User: The target is the DNA-binding protein DbpA, a conserved dbpA homolog.

Target sequence: MQKLQNTEKILIILSHGCATLERLEEKTGIPREELLVYLTRLYNRGLIYRKWQKYGGKKFREYCLKNRDEILR

Starting nanobody, numbered sequentially: QWQLVESGGGLVQAGGSLRLSCTASGFTISNYMMGWYRQTAGNEREWVAFITTAGGTIYADSVKGRFTISRDNAKNTVYLQMNSLKPEDTAVYYCAALDPNTLTKSWGQGTPVTVSS

Structure prediction before any mutation:
Amino acid sequence: MQKLQNTEKILIILSHGCATLERLEEKTGIPREELLVYLTRLYNRGLIYRKWQKYGGKKFREYCLKNRDEILR
Amino acid sequence: QWQLVESGGGLVQAGGSLRLSCTASGFTISNYMMGWYRQTAGNEREWVAFITTAGGTIYADSVKGRFTISRDNAKNTVYLQMNSLKPEDTAVYYCAALDPNTLTKSWGQGTPVTVSS
């Protein structure tokens, strides 16, 4: 068995649903500042997208895996 | 015993196609994100493609539009369809199962692919 690389950790967590930066930090153990670098890279590569969510009157950014449309082939 | 076995590698001309297969034994792939990696001599393994448990796919920029990953959970098998092959695709290709709970991955033994110009 081998440890996942940081990018792989992020992708596997997002494969189970969208996550906030706080949730990603908790699940991956990657510090927030490093996470932002990886997330920006993934976003620029078109692998993830970002959306705003509302909880308790506050807005939070979530990160989501950008799924391919397999119907389009 | 817990195993991943790759097959389908070989020698192919540039512009050609190959289909790699990866069959799991001793466990079921349905609960794992599966991936293909490749390695050239003297370099670290690099990821090529991932497929999630729900069937979502993720590709490295170098193979996007040319390679297609798929899974058949009933056959306990993952595939990599490689089209429009280039000499720089020459590598040993490894199948991997990625565990979301332990944040670890396990490898097969690899299948070599050589793309001649």
């Amino acid at each position: 068995m081998q440890k996942l690389q940081n990018t792989e950790k992020i992708l596997i967590i997002l494969s189970h649903g969208c996550a906030t930066l706080e949730r990603l930090e908790e699940k991956t153990g990657i510090p927030r500042e490093e996470l932002l670098v990886y997330l920006t890279r993934l976003y620029n590569r078109g692998l993830i997208y970002r959306k705003w969510q509302k909880y308790g009157g506050k807005k939070f950014r979530e990160y989501c895996l950008k799924n391919r449309d397999e119907i389009l082939r | 015993q817990w195993q991943l076995v790759e097959s389908g590698g070989g020698l192919v001309q540039a512009g050609g196609s190959l289909r790699l297969s990866c069959t799991a034994s001793g466990f079921t792939i349905s609960n794992y994100m599966m991936g293909w990696y490749r390695q050239t001599a003297g370099n670290e393994r690099e990821w090529v493609a991932f497929i999630t448990t729900a069937g979502g796919t993720i590709y490295a920029d170098s193979v996007k539009g040319r390679f297609t990953i798929s899974r058949d959970n009933a056959k306990n098998t993952v595939y990599l369809q490689m089209n429009s092959l280039k000499p720089e695709d020459t590598a040993v290709y490894y199948c991997a199962a990625l565990d979301p709970n332990t944040l670890t991955k396990s490898w097969g033994q690899g299948t070599p692919v050589t793309v001649s110009s």

Model: All structures and binding effects here are predicted, not measured, and may be mistaken.

User: What does P100T/T104S do to the starting binder?

Model: Both swaps are in CDR3, where P100 rests against target I12 and H16, and T104 against target M1 and Q2. The variant ranks lower, so the starting design remains the reference, the best design so far. No reliable pose emerges to show new contacts. Losing proline's rigidity or threonine's methyl group could matter, but this pair cannot separate them.

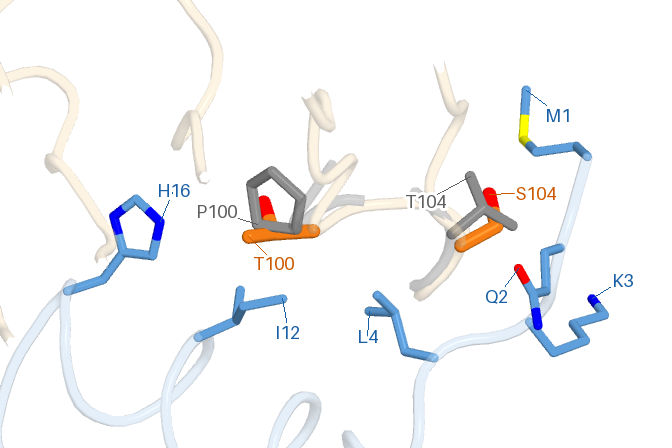
P100T/T104S is shown with target M1, Q2, I12 and H16, with old side chains in gray, new ones in orange and target residues in blue. The close-ups each come from a single predicted structure, whose polar contacts are dashed; the text goes by what most predictions agree on, which may be fewer bonds.

User: How about T104E/S106G?

Model: In CDR3, T104 lies against target M1 and Q2, while S106 only grazes M1. The ranking is essentially unchanged, and the reference stays. The pose shifts, yet E104 keeps threonine's partners and G106 still brushes M1. This edge of the interface seems able to accommodate a longer, charged side chain, at least with glycine nearby.

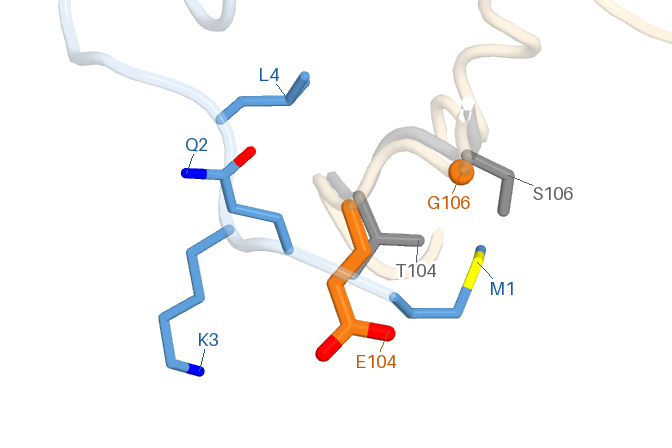
T104E/S106G appears beside target M1, Q2, K3 and L4.

User: What happens with N31S/G56H?

Model: N31 in CDR1 has no lasting contact with the target, and G56 in CDR2 just reaches target N67. This variant ranks higher and becomes the reference. The binder settles differently, with S31 still off the interface and H56 lightly touching target N67 and R68. Histidine may offer that target loop more surface than glycine does, though neither swap can take the credit from this comparison alone.

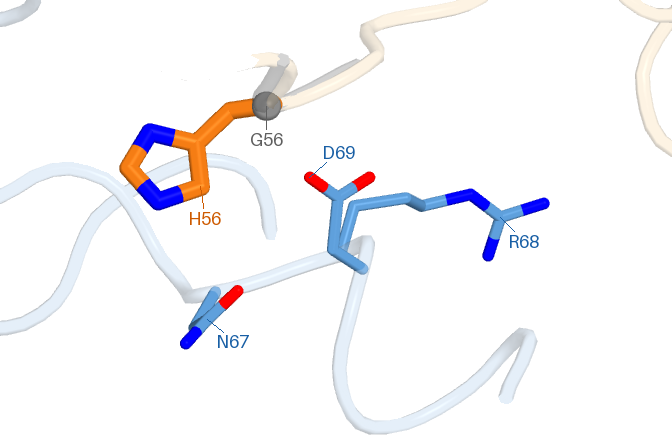
G56H is drawn with target N67, R68 and D69.

User: And H56D/P100H on that reference?

Model: Binder H56 skims target N67 and R68, and binder P100 sits on target I12 and H16. The calculation strongly disfavors the pair, which is dropped. The binder cannot be placed with confidence, so the contacts do not reveal whether the new negative charge in CDR2 or the larger ring in CDR3 is responsible.

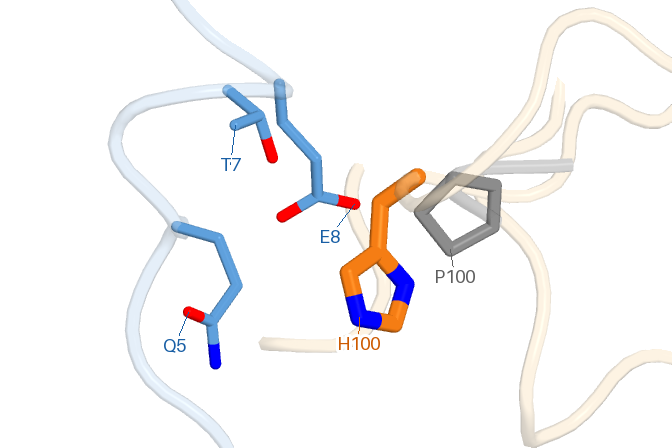
P100H is shown near target Q5, T7 and E8, with the old binder overlaid on the new pose.

User: What does H56D do alone?

Model: It replaces only the histidine next to target N67 and R68. The variant ranks far lower, and the reference keeps H56. Again there is no dependable pose, but aspartate is enough to cause a large loss without P100H. One possible reason is repulsion from the nearby acidic target residues D69 and E70.

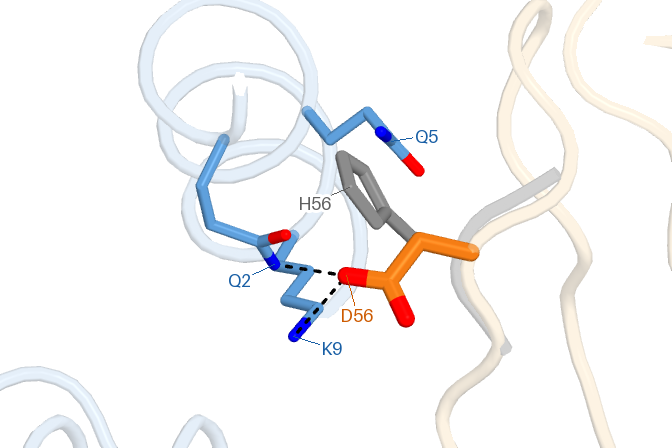
H56D is shown with target Q2, Q5 and K9, with the old binder superimposed on the new pose.

User: What if H56G restores the original glycine?

Model: That removes the ring bordering target N67 and R68 while keeping binder S31. The modelled interface deteriorates, so H56 stays. G56 makes no persistent contact, the pose moves, and binder F50 loses its contact with target E8. This suggests that histidine contributed to the earlier gain, perhaps by helping to orient the binder.

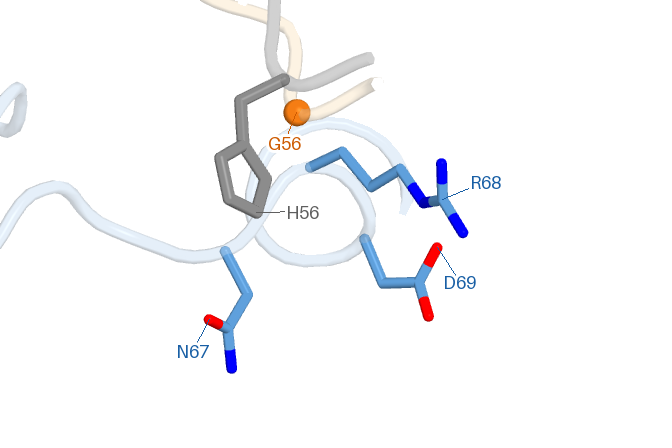
H56G appears alongside target N67, R68 and D69.

User: How does T104S fare by itself?

Model: Binder T104 leans on target M1 and Q2. Serine ranks lower and is not kept. S104 holds on to M1 but loses Q2, and binder F50 comes away from target E8. Serine retains the hydroxyl and lacks the methyl, so side-chain bulk probably matters here, which also fits the tolerance of glutamate in T104E/S106G.

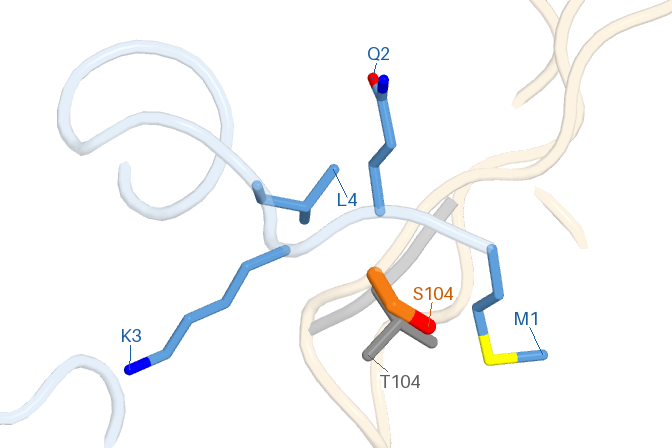
T104S is drawn beside target M1, Q2, K3 and L4.

User: What about A54G/P100H?

Model: A54 in CDR2 has no regular target partner, while P100 in CDR3 meets target I12 and H16. The calculation favors this variant, making it the new reference. G54 remains out of contact, and H100 reaches target I13 as well as I12 and H16. Elsewhere, binder M33, F50 and I58 lose contact with target L11, E8 and L47, respectively. Broader coverage of the target helix by histidine may outweigh those losses, but glycine could also help by freeing the CDR2 backbone.

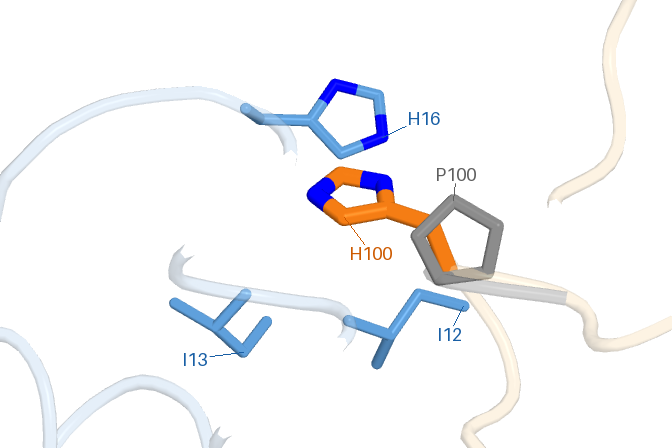
P100H is shown with target I12, I13 and H16.

User: What comes of H56Q/K105A?

Model: In this reference, binder H56 rests on target L65. K105 in CDR3 forms a backbone-to-backbone hydrogen bond with target Q2, lies along target Q2 and L4, and makes a salt bridge with target E8. The modelled interface deteriorates sharply, and neither swap is kept.

Q56 meets target N67, while A105 retains only a faint touch on target L4. Binder L103 also stops packing against L4. Binder W47 and L98 gain contacts with target E8 and I12, respectively, and binder D61 gains a salt bridge to target R45, but these do not compensate. Losing lysine's interactions is a likely cause, although Q56 may contribute.

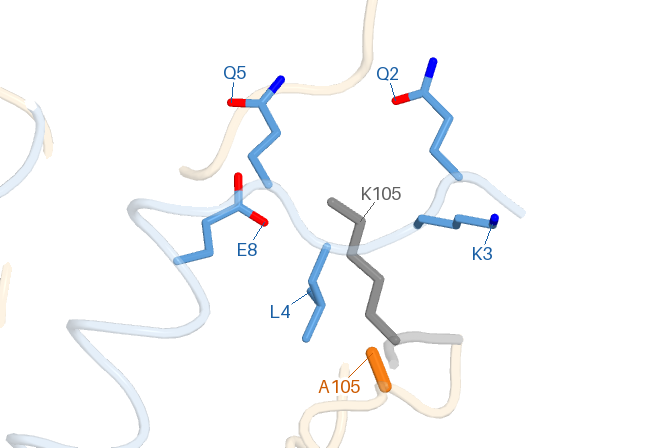
K105A appears with target Q2, L4 and E8.

User: And K105Q alone?

Model: This replaces the lysine that engages target Q2, L4 and E8 with a fairly long, neutral side chain. It ranks far below the reference, which is retained. The predicted pose is too uncertain to read contacts from. Glutamine can form hydrogen bonds but no salt bridge, so the missing positive charge is a plausible explanation.

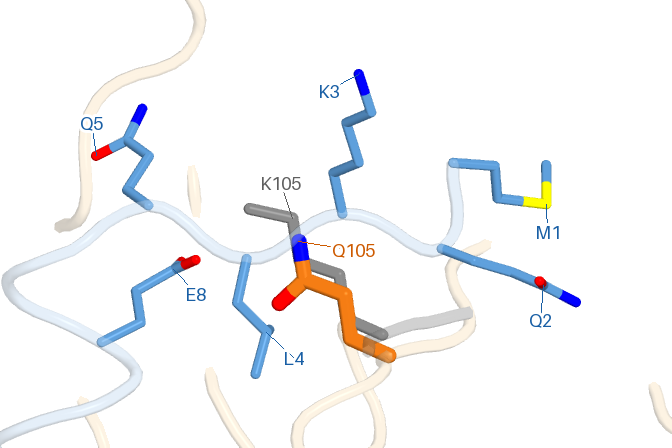
K105Q is drawn with target M1, Q2, L4 and E8.

User: How does H100I compare?

Model: Binder H100 covers target I12, I13 and H16. Isoleucine is disfavored by the calculation, so histidine stays. I100 touches the same residues, and binder K105 even adds packing against target E8, so the contacts do not explain the loss. A flat, polar ring may simply fit this patch better than a branched aliphatic group.

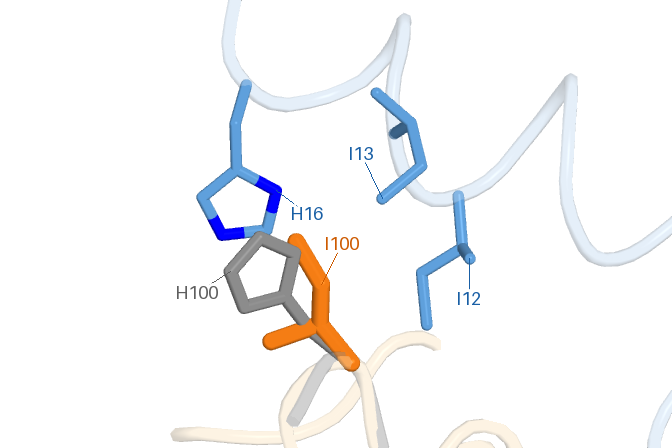
H100I is shown next to target I12, I13 and H16.

User: What does K105V give?

Model: Binder K105 supplies the backbone bond to target Q2, packing on target Q2 and L4, and the salt bridge to target E8. Valine ranks much lower and is not carried forward. V105 preserves both the backbone bond and the packing partners, but the salt bridge is gone. Together with the alanine and glutamine variants, this points to charge pairing with E8 as a major part of the predicted binding.

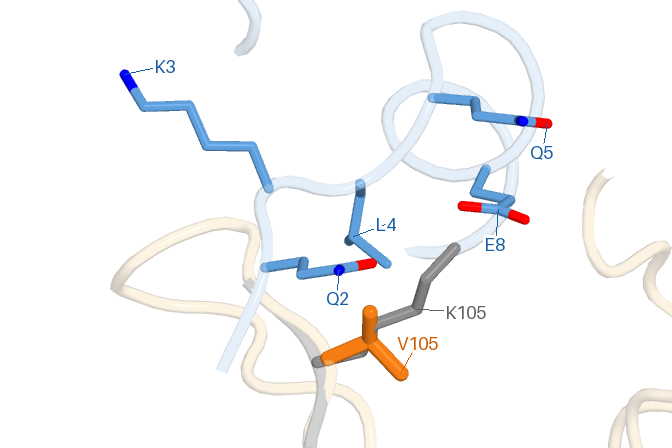
K105V appears beside target Q2, L4 and E8.

User: What is the effect of I29V?

Model: I29 sits in CDR1 and makes no sustained contact with the target. The modelled interface improves, and this variant becomes the reference. V29 has no direct partner either, but binder M33 regains target L11, and binder H56 forms a hydrogen bond to target N67. The effect looks indirect: a slightly smaller side chain may let the neighboring loops settle more favorably.

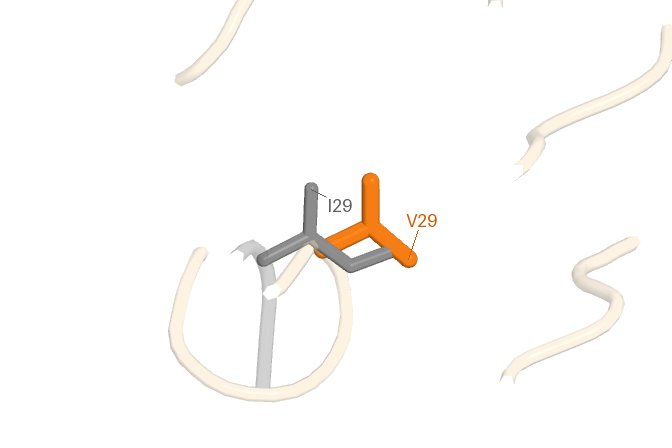
I29V is shown with no target residue close enough to draw.

User: How does H56Y/H100V turn out?

Model: Binder H56 now both rests on and hydrogen-bonds to target N67, while binder H100 contacts target I12 and H16. This pair is heavily disfavored, and both histidines stay. The pose changes, leaving Y56 without a stable partner and V100 against target L11. Tyrosine may be too long for the N67 site, and valine may share isoleucine's drawback at position 100, but their separate effects are unknown.

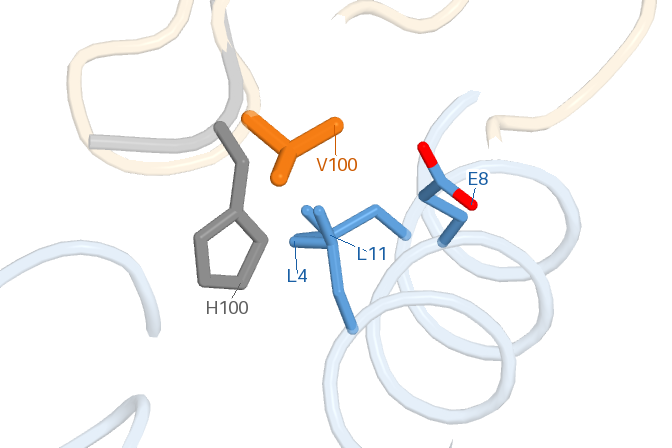
H100V is drawn with target L4, E8 and L11, with the old binder laid over the new pose.

User: And F50Y/T53I?

Model: Both are in CDR2, where F50 presses on target L11 and T53 just brushes target H16. The variant ranks far lower, leaving the reference in place. Y50 and I53 keep those same contacts, which therefore offer no explanation. Burying tyrosine's hydroxyl could be costly, as could replacing a small polar residue with a larger hydrophobic one.

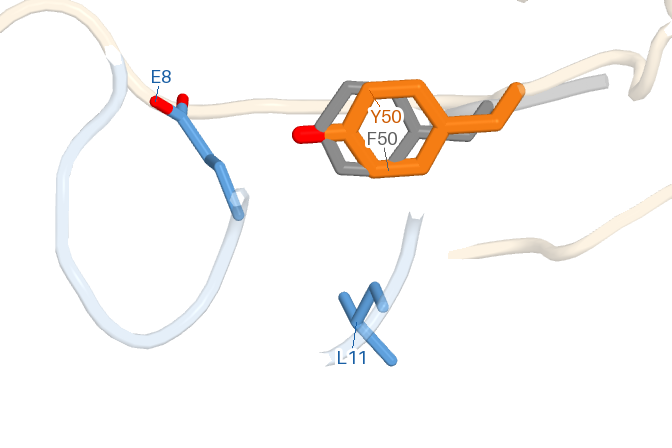
F50Y appears with target E8 and L11.

User: What about T57I?

Model: T57 in CDR2 has no consistent target contact. The variant ranks about level with the reference and is not adopted. I57 grazes target E70 and I71, while binder M33 loses target L11 and binder H56 loses its hydrogen bond to target N67. The gains and losses may roughly cancel.

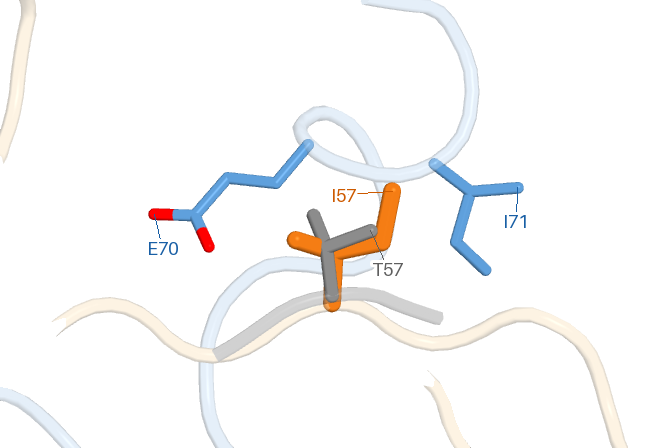
T57I is shown near target E70 and I71.

User: What happens with T57L/L103D?

Model: Binder T57 lacks a steady partner, whereas L103 in CDR3 shares a backbone hydrogen bond with target L4 and nestles against target L4 and K9. The modelled interface deteriorates greatly, so the reference stands.

L57 stays out of contact. D103 keeps the backbone bond and forms a salt bridge with K9, but loses leucine's packing. The pose shifts, and binder Y37 and H100 no longer pack against target E8 and H16, respectively. The new charge pair probably cannot replace the hydrophobic fit, though T57L may share the blame.

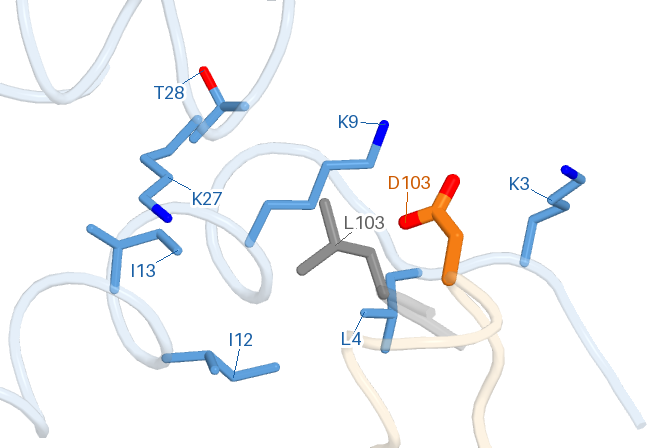
L103D is drawn among target L4, K9, I12, I13, K27 and T28.

User: How does F50V fare?

Model: The ring of binder F50 lies against target L11. The calculation strongly disfavors valine, and F50 is retained. V50 makes no lasting target contact, and binder H56 loses its hydrogen bond to target N67, although binder I58 picks up target L47. Valine seems too short to span the gap that phenylalanine fills.

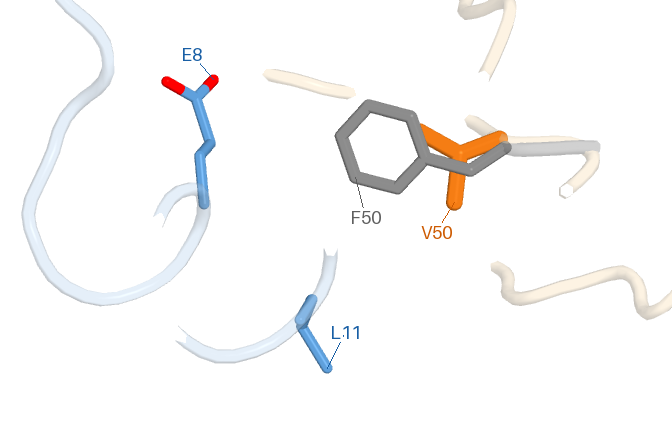
F50V is shown beside target E8 and L11.

User: What does I58V/Y59V do?

Model: In CDR2, I58 sits against target L65, and Y59 lightly touches target L47. The variant ranks much lower and is set aside. V58 contacts L47 instead of L65, V59 skims target L47 and R68, and the hydrogen bond from binder H56 to target N67 disappears. Shrinking both side chains may loosen this flank of the interface, but neither swap is tested alone.

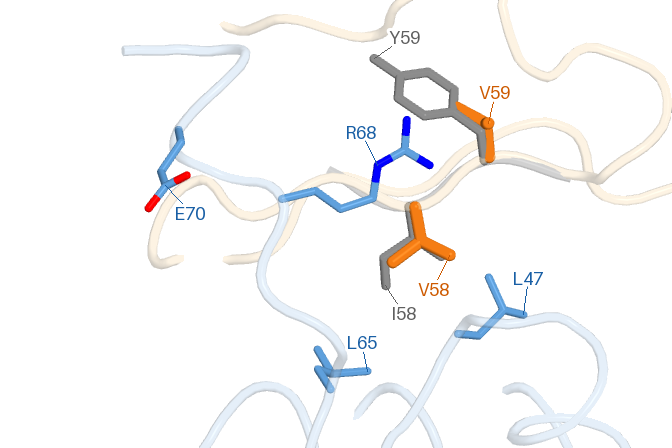
I58V/Y59V appears with target L47, L65, R68 and E70.

User: Which design is best overall?

Model: It is the reference carrying I29V/N31S/A54G/G56H/P100H. It ranks far higher than the starting design, and its interface is predicted with confidence.

Final sequence: QWQLVESGGGLVQAGGSLRLSCTASGFTVSSYMMGWYRQTAGNEREWVAFITTGGHTIYADSVKGRFTISRDNAKNTVYLQMNSLKPEDTAVYYCAALDHNTLTKSWGQGTPVTVSS

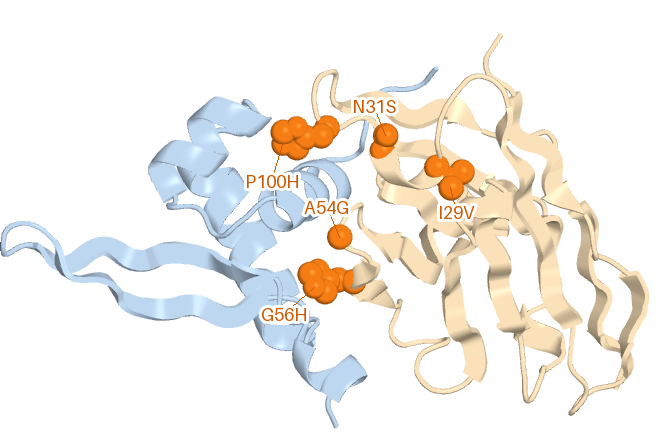
The whole final complex is shown with the target in pale blue, the binder in pale orange and the side chains that differ from the start as orange spheres.

User: What does this target want from a binder?

Model: The predictions favor a CDR3 that runs along the target's N-terminal segment, with backbone hydrogen bonds from binder L103 to target L4 and from binder K105 to target Q2. The clearest preference is for positively charged lysine at 105, opposite target E8. Hydrophobic leucine appears to suit 103, threonine is preferred to serine at 104, and histidine is preferred to isoleucine at 100, against target I12 and H16.

In CDR2, the calculation favors phenylalanine at 50 against target L11, histidine at 56 beside target N67 and, less certainly, isoleucine at 58 against target L65. Valine at binder position 29 seems to help indirectly.

Other modelled contacts are untested by swaps. Binder M33 covers target L11 and I12, and binder W47, T52 and L98 meet target L47, S15 and L4, respectively. Binder Y37 and W107 hydrogen-bond to target E8 and Q2, respectively, and binder D61 pairs with target R45.

The predictions argue against neutralizing binder position 105, shrinking 50, or placing aspartate or glycine at 56. On the weaker evidence of paired swaps, they also discourage trading the packing at 103 for a charge, trimming 58 and 59 together, and introducing F50Y/T53I or H56Y/H100V.